# Nanobody mutations at the surface of RimM

The surface this nanobody covers on ribosome maturation factor RimM, from Eubacteriales, is built from strands, the loops beside them and a few helical residues. It presents hydrophobic side chains, exposed backbone groups and acidic residues near the end of the chain.

Target sequence: MTEYFELGRILKPQGIKGEVKLDAFTDGLSRFLDLEFVYFKKTEYERVDIENARIDARYAYLKLRGIDTRDDAEKLRGTLLYIDRAHAAKLPEGAFYIQDLIGCTVKDDTGKALGILQDILQNGAADVYVVKLEKGTCMFPAVGHIVLVRDIENGVITVDAQRLAEVAVYDI

Starting nanobody (VHH): QLQLVESGGGLVQAGGSLRLSCTASGSTSPMGWFRQGPGKEREFVAVIFEIIGEAYYVDSVKGRFTISRDNAKNTLYLQMNSLKSEDTAVYYCAAKYYGPEPRQYWGKGTRVTVSS

Computed backbone of the complex, before any changes:
């Protein structure tokens, strides 16, 4: 299982003070405003802290610690940035494309496979996940401590078993 | 023993309206409506999750159906407007009793027939 998820690719330097322009692989560019660090992948995943982040309609722009000049930033052209599993779950809601979520296996935190995410109902404030079970469906709000991990690279969504049992509505 | 009692079903012409009610014998959350048409599997219609205070609907009823709840009466409502023949079904109330071992309960259903 991968412990790291691709966030985007550095396109080019931005300016002369080491800022880099990033092409994000997911929706929700605002997620970069809340990140404290990302990873480079070389021989191993290496953490790099984010000193500043800004976004526009299409791109994120990051100032990374230790990348202080245009020449420093130029060496990073084409570099992939990653986030670790623990921090992927802390990104704002809507940080994942719905199409990347639909079809994932839904498991609980005890390892029990529940089914396949079939649909997401949206009302603006919170999403509701609809899971196709072996028999029937269940639905629950994708909020708080109910959805723990969204691992789209491996096609797995992990939910809290106790919280799910408390709130899910089943059609079996 | 949570009991759910639906009412308000009946025969209505296409384009008409009906209001379904479901009264619970105790406090419940969430509550929702499901339906089973002739020869079909039971399907989701609408649900309200009190922990987020929002209602969710299957696409085929959006803009036509409205789910609401009167907490003082432990009663769930489904206002059905602009009814179509495809809305013909038995409508079931579902509610979750929350406790140490949460369980979901179903009503007996109320029949809605929409004539063309």
């Amino acid at each position: 299982m991968t412990e790291y998820f691709e966030l985007g690719r550095i396109l080019k330097p931005q300016g002369i003070k080491g800022e880099v322009k990033l092409d994000a692989f997911t929706d929700g560019l605002s997620r970069f405003l809340d990140l404290e660090f990302v990873y480079f992948k070389k021989t191993e995943y290496e953490r790099v802290d984010i000193e500043n982040a800004r976004i526009d309609a299409r791109y994120a722009y990051l100032k990374l610690r230790g990348i202080d000049t245009r020449d420093d930033a130029e060496k990073l052209r084409g570099t992939l940035l990653y986030i670790d599993r623990a921090h992927a779950a802390k990104l704002p809601e809507g940080a994942f494309y719905i199409q990347d979520l639909i079809g994932c296996t839904v498991k609980d935190d005890t390892g029990k496979a529940l089914g396949i995410l079939q649909d997401i109902l949206q009302n603006g404030a919170a999403d509701v996940y609809v899971v196709k079970l072996e028999k029937g469906t269940c639905m629950f709000p994708a909020v708080g401590h109910i959805v723990l991990v969204r691992d789209i690279e491996n096609g797995v969504i992990t939910v809290d078993a106790q919280r799910l049992a408390e709130v899910a509505v089943y059609d079996i | 023993q949570l009991q759910l009692v639906e009412s308000g079903g009946g025969l209505v012409q296409a384009g008409g309206s009906l209001r379904l009610s479901c009264t619970a014998s105790g406090s419940t959350s969430p509550m929702g409506w499901f339906r089973q048409g002739p020869g079909k599997e039971r399907e989701f219609v609408a649900v309200i999750f009190e922990i987020i205070g929002e209602a969710y609907y299957v696409d085929s009823v959006k803009g036509r159906f409205t789910i609401s709840r009167d907490n003082a009466k432990n009663t769930l409502y489904l206002q059905m407007n602009s009814l179509k023949s495809e809305d013909t079904a038995v409508y079931y109330c579902a509610a979750k009793y929350y406790g140490p071992e949460p369980r979901q309960y179903w009503g007996k259903g109320t029949r809605v027939t929409v004539s063309s």

All structures here are predicted, and every change in binding is computed from them rather than measured. Residues are numbered sequentially along each chain, not by an antibody scheme. Each mutant is made from and compared with the template, meaning the best design so far.

## P to F at position 30

Changing P to F at position 30 gives a better predicted binder. The proline lies against target V167 and V169, whereas the phenylalanine meets A168 and V169. Elsewhere, binder P102 loses contact with target A165. The ring may suit this hydrophobic stretch, or removing proline may free the backbone to settle differently. This mutant becomes the template.

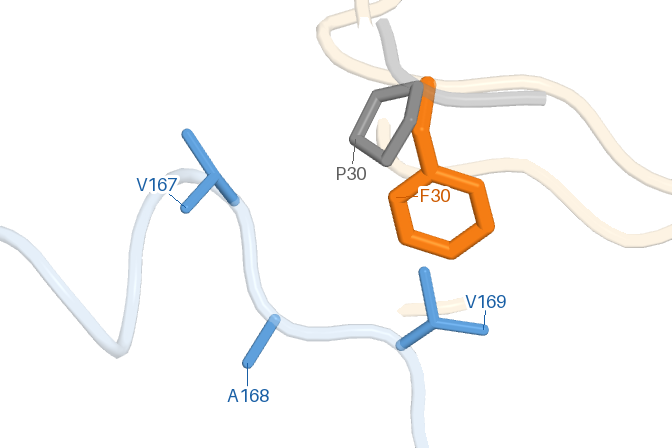
P to F at position 30 beside target V167, A168 and V169, with the old binder laid onto the new pose, the old side chain gray, the new one orange and target residues blue. Throughout, dashed lines are the polar contacts of just the one model drawn; the text counts only contacts that most of the models share.

## Y to L at position 56

With Y to L at position 56, the design ranks lower. Leucine keeps the tyrosine's contacts with target L121, N123 and V128 but cannot make its hydrogen bond to the backbone of A126. A new bond from binder E54 to the backbone of target A125 does not make up the difference. Either the ring or the hydroxyl could matter, since both are removed. The template keeps Y56.

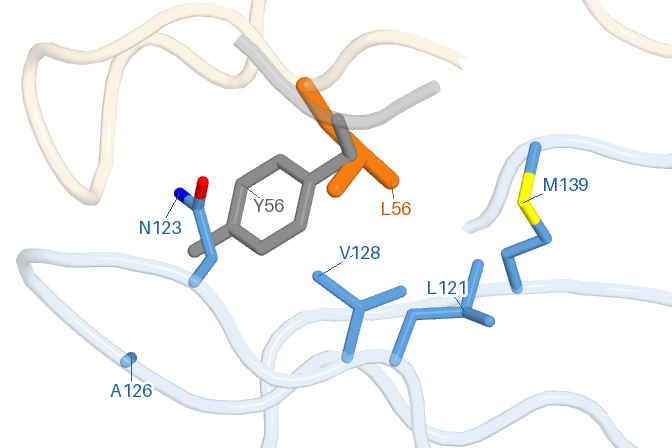
Y to L at position 56, with target L121, N123, A126, V128 and M139.

## F to Y at position 30 and I to V at position 52

Pairing F to Y at position 30 with I to V at position 52 brings a predicted loss. Binder Y30 touches target V169 but no longer A168, while the shorter V52 still reaches target A126 and P141. A hydroxyl added near a nonpolar patch and a side chain trimmed by one carbon are both plausible costs, and their effects cannot be separated. Neither mutation is kept.

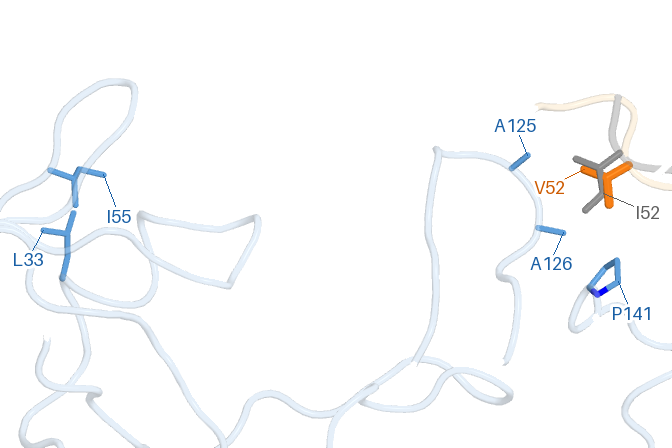
I to V at position 52, with target L33, I55, A125, A126 and P141.

## Y to F at position 56 and Q to W at position 104

The mutant carrying Y to F at position 56 and Q to W at position 104 is a poorer predicted binder. Binder F56 retains the tyrosine's packing and adds target Q122, and binder W104 lies against target V169 as well as Y170. However, the hydrogen bonds to the target backbone at A126 and Y170 both disappear. Broader packing may not repay the loss of such bonds, though either mutation could be responsible. The template is unchanged.

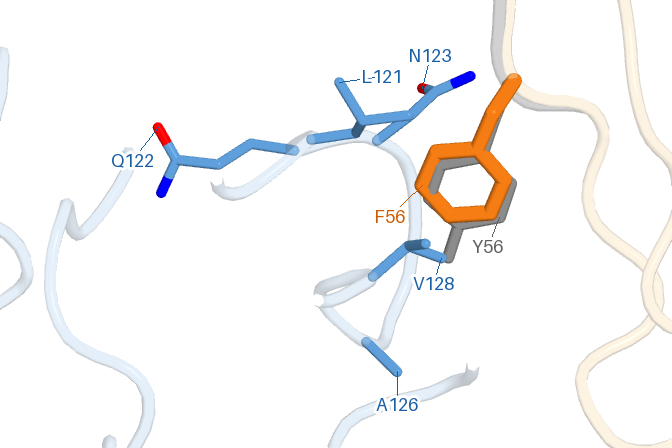
Y to F at position 56, with target L121, Q122, N123, A126 and V128.

## I to Y at position 52

Mutating I to Y at position 52 is predicted to weaken binding. Isoleucine rests on target A126 and P141. Tyrosine keeps P141, leaves A126 and extends to target V143 and H145, hydrogen bonding to the latter. Meanwhile, binder I51 loses its own contact with target P141. The larger side chain seems to disturb the local fit by more than its new bond is worth, and I52 stays.

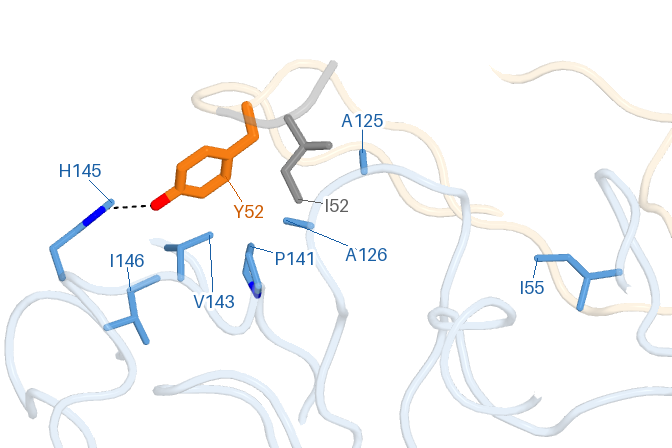
I to Y at position 52, with target residues including A126, P141, V143 and H145.

## F to P at position 30 and I to L at position 52

Together, F to P at position 30 and I to L at position 52 rank lower. The restored proline makes no lasting target contact, while leucine touches target A126 and P141 as isoleucine does. Some contacts appear elsewhere, including binder V47 with target V169, but binder A55 loses its backbone hydrogen bond to target N123. The result agrees with the earlier preference for phenylalanine over proline, although leucine may also contribute. Both mutations are dropped.

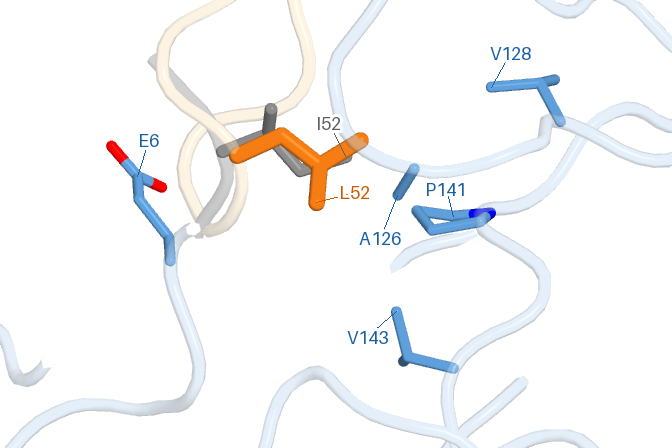
I to L at position 52 near target A126, V128, P141 and V143, with the old binder laid onto the new pose.

## I to H at position 52

A large predicted loss follows from I to H at position 52. The mutant cannot be placed reliably on the target, so there are no new contacts to interpret. Isoleucine's partners, target A126 and P141, are nonpolar, and histidine's polar ring would probably be costly to bury there. As with tyrosine, a ring bearing polar atoms seems a poor substitute for a compact aliphatic group. The template retains I52.

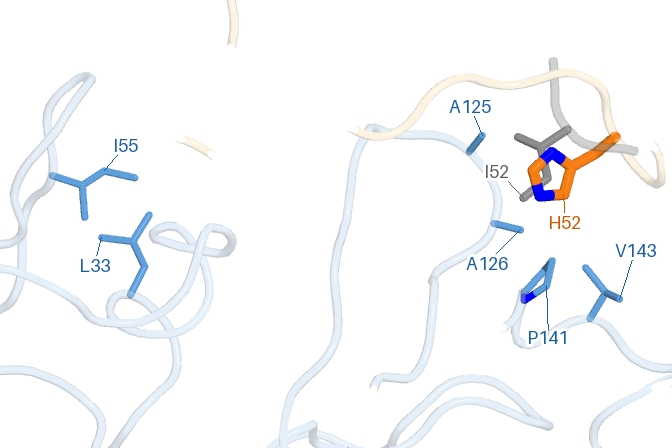
I to H at position 52, with target L33, I55, A125, A126, P141 and V143.

## G to P at position 99

Changing G to P at position 99 is predicted to strengthen binding. Neither residue makes persistent contact with the target, and the only addition is packing between binder R42 and target D171. The contacts therefore explain little. Proline restricts the backbone far more than glycine does, so it may hold the binder's loop in a useful shape. P99 is carried forward.

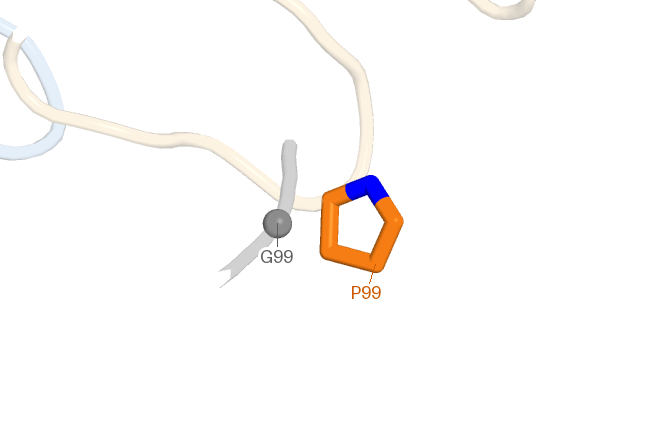
G to P at position 99, with no target residue near enough to be drawn.

## Y to F at position 56

On its own, Y to F at position 56 ranks about the same as the template. The hydrogen bond to the backbone of target A126 goes, but the ring lies against that residue and target L121, Q122, N123 and V128. Binder I51 also gains contact with target V167, and binder E54 bonds to target N123.

Set beside the leucine mutant, this suggests that the ring matters more than the hydroxyl. It also points to W104 as the likelier liability in the earlier double mutant, although the template has since acquired P99. Y56 remains in place.

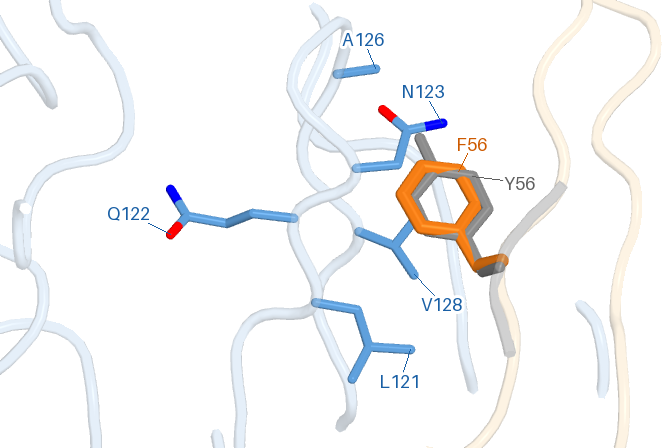
Y to F at position 56, beside target L121, Q122, N123, A126 and V128.

## F to G at position 49

The mutant with F to G at position 49 is a far poorer predicted binder. Phenylalanine spans a hydrophobic patch formed by target V128, M139, F140, P141 and V169. With glycine, no dependable binding arrangement emerges. Removing the whole side chain probably leaves a gap in the interface and may also loosen the binder's backbone. F49 is retained.

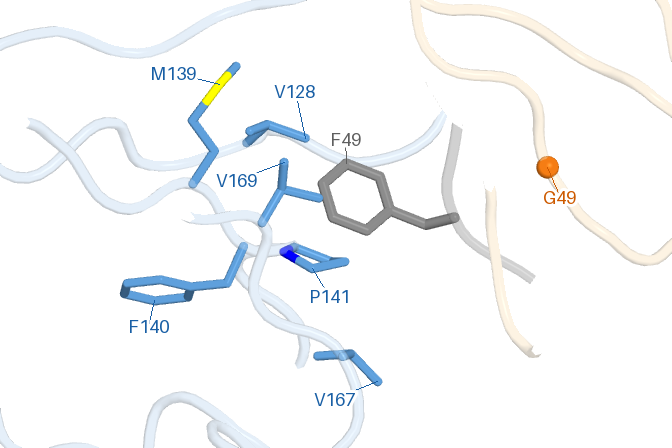
F to G at position 49, with the mutant laid onto the earlier design's pose beside target V128, M139, F140, P141, V167 and V169.

## E to K at position 101

Reversing a charge, E to K at position 101 yields a predicted gain. Glutamate only grazes target A165, and lysine has no regular partner. Elsewhere, binder S29 gains a hydrogen bond to the backbone of target E166 and packing against V167, while binder M31 and R42 give up contacts.

Because this part of the target carries the acidic E166 and D171, a reasonable inference is that lysine eases charge repulsion at a distance. The mutant becomes the template.

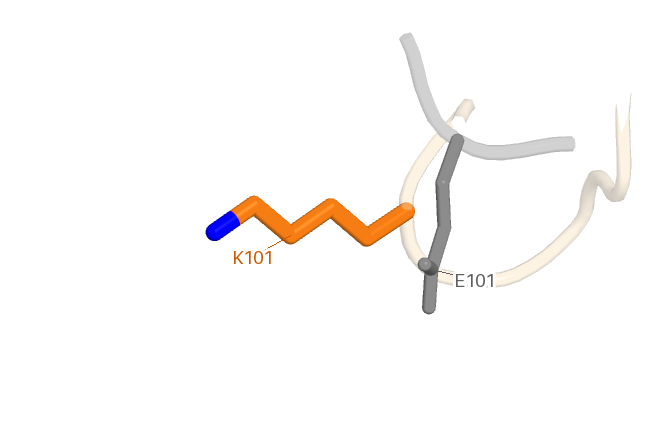
E to K at position 101, with no target residue close enough to appear.

## Y to R at position 98

With Y to R at position 98, the design ranks far lower. Tyrosine both lies against target E166 and hydrogen bonds to it. Arginine could in principle form a salt bridge there, yet it settles on no target residue. Binder S29 also loses its hold on target E166 and V167, although binder M31 and R42 regain contacts. A complementary charge apparently cannot replace a side chain that fits its partner. The template keeps Y98.

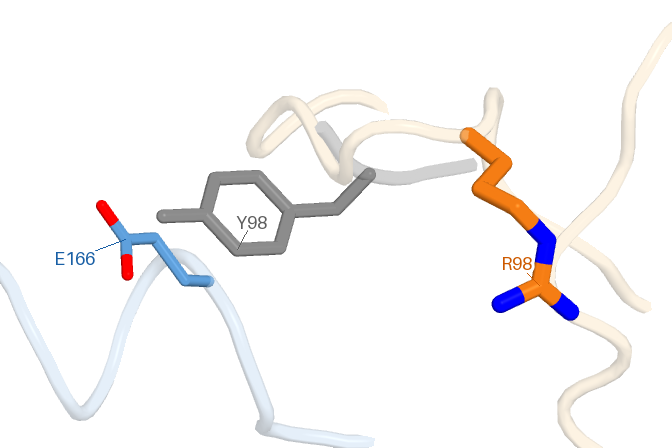
Y to R at position 98, with target E166.

## F to A at position 30 and V to I at position 47

Combining F to A at position 30 with V to I at position 47 produces a better predicted binder. Alanine gives up the ring's packing on target A168 and V169, merely brushing V167 and V169. Isoleucine, one carbon larger than valine, turns a marginal contact with target V169 into steady packing. Among other shifts, binder E54 gains a hydrogen bond to the backbone of target A57, and binder F49 loses contact with target V169.

Position 47 may take over some of the work of covering target V169, but neither mutation can be credited alone. A ring at position 30 is evidently dispensable in this setting. Both mutations enter the template.

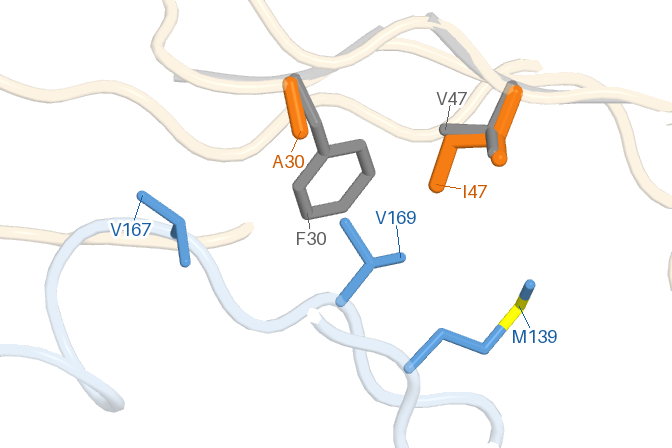
F to A at position 30 and V to I at position 47 near target M139, V167 and V169, with the old binder laid onto the new pose.

## F to V at position 49

Mutating F to V at position 49 is predicted to weaken binding greatly. In this template, phenylalanine touches target V128, F140 and P141, of which valine reaches only P141. Binder E54 also loses its contacts with target N123 and A125, and new packing by binder I51 and K96 does not compensate. Taken with the glycine mutant, this suggests that the patch needs a side chain that is large as well as hydrophobic. F49 stays.

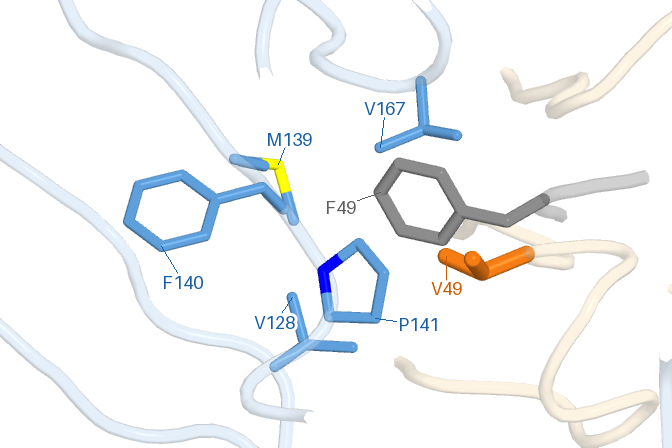
F to V at position 49, with target V128, M139, F140, P141 and V167.

## Y to G at position 56

Changing Y to G at position 56 gives a predicted loss. Tyrosine covers target L121, N123, A126 and V128, with hydrogen bonds to N123 and the A126 backbone. Glycine scarcely reaches L121 and N123. Binder I51 and G53 also lose their backbone pairing with target I55, despite some added packing on target M139 and P141. The ring may thus help to position the neighboring binder loop. The template is unchanged.

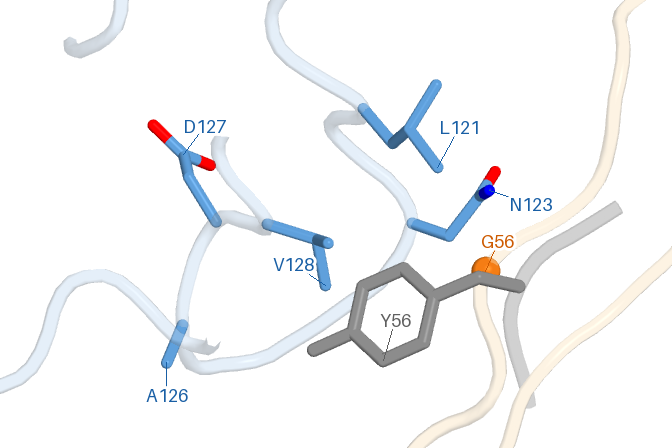
Y to G at position 56, with target L121, N123, A126, D127 and V128.

## The resulting design

The best design carries P to A at position 30, V to I at position 47, G to P at position 99 and E to K at position 101. It ranks far higher than the start, and its interface is predicted with confidence.

Final sequence: QLQLVESGGGLVQAGGSLRLSCTASGSTSAMGWFRQGPGKEREFVAIIFEIIGEAYYVDSVKGRFTISRDNAKNTLYLQMNSLKSEDTAVYYCAAKYYPPKPRQYWGKGTRVTVSS

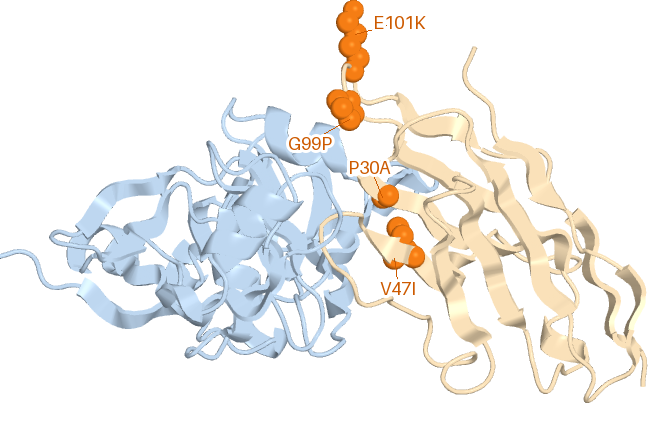
The whole final complex, with the target pale blue, the binder pale orange and side chains that differ from the start as orange spheres.

## What RimM wants from a binder

The predictions favor an interface carried by binder positions 49, 52, 56 and 98. Position 49 calls for a large hydrophobic side chain, here phenylalanine, over target V128, F140 and P141, with a compact isoleucine at position 52 also meeting target P141. Position 56 prefers an aromatic ring against target L121, N123 and V128, with the hydroxyl optional. At position 98, tyrosine suits target E166 far better than arginine does.

Around this core, the predictions favor proline at position 99 and lysine over glutamate at position 101, probably through loop shape and overall charge. Alanine at position 30 and isoleucine at position 47 are supported as a pair. Less direct evidence favors keeping binder Q104, which bonds to the backbone of target Y170.

The changes to avoid are shrinking position 49, removing the ring at position 56, placing tyrosine or histidine at position 52, and trading the fitted tyrosine at position 98 for arginine on the strength of charge alone.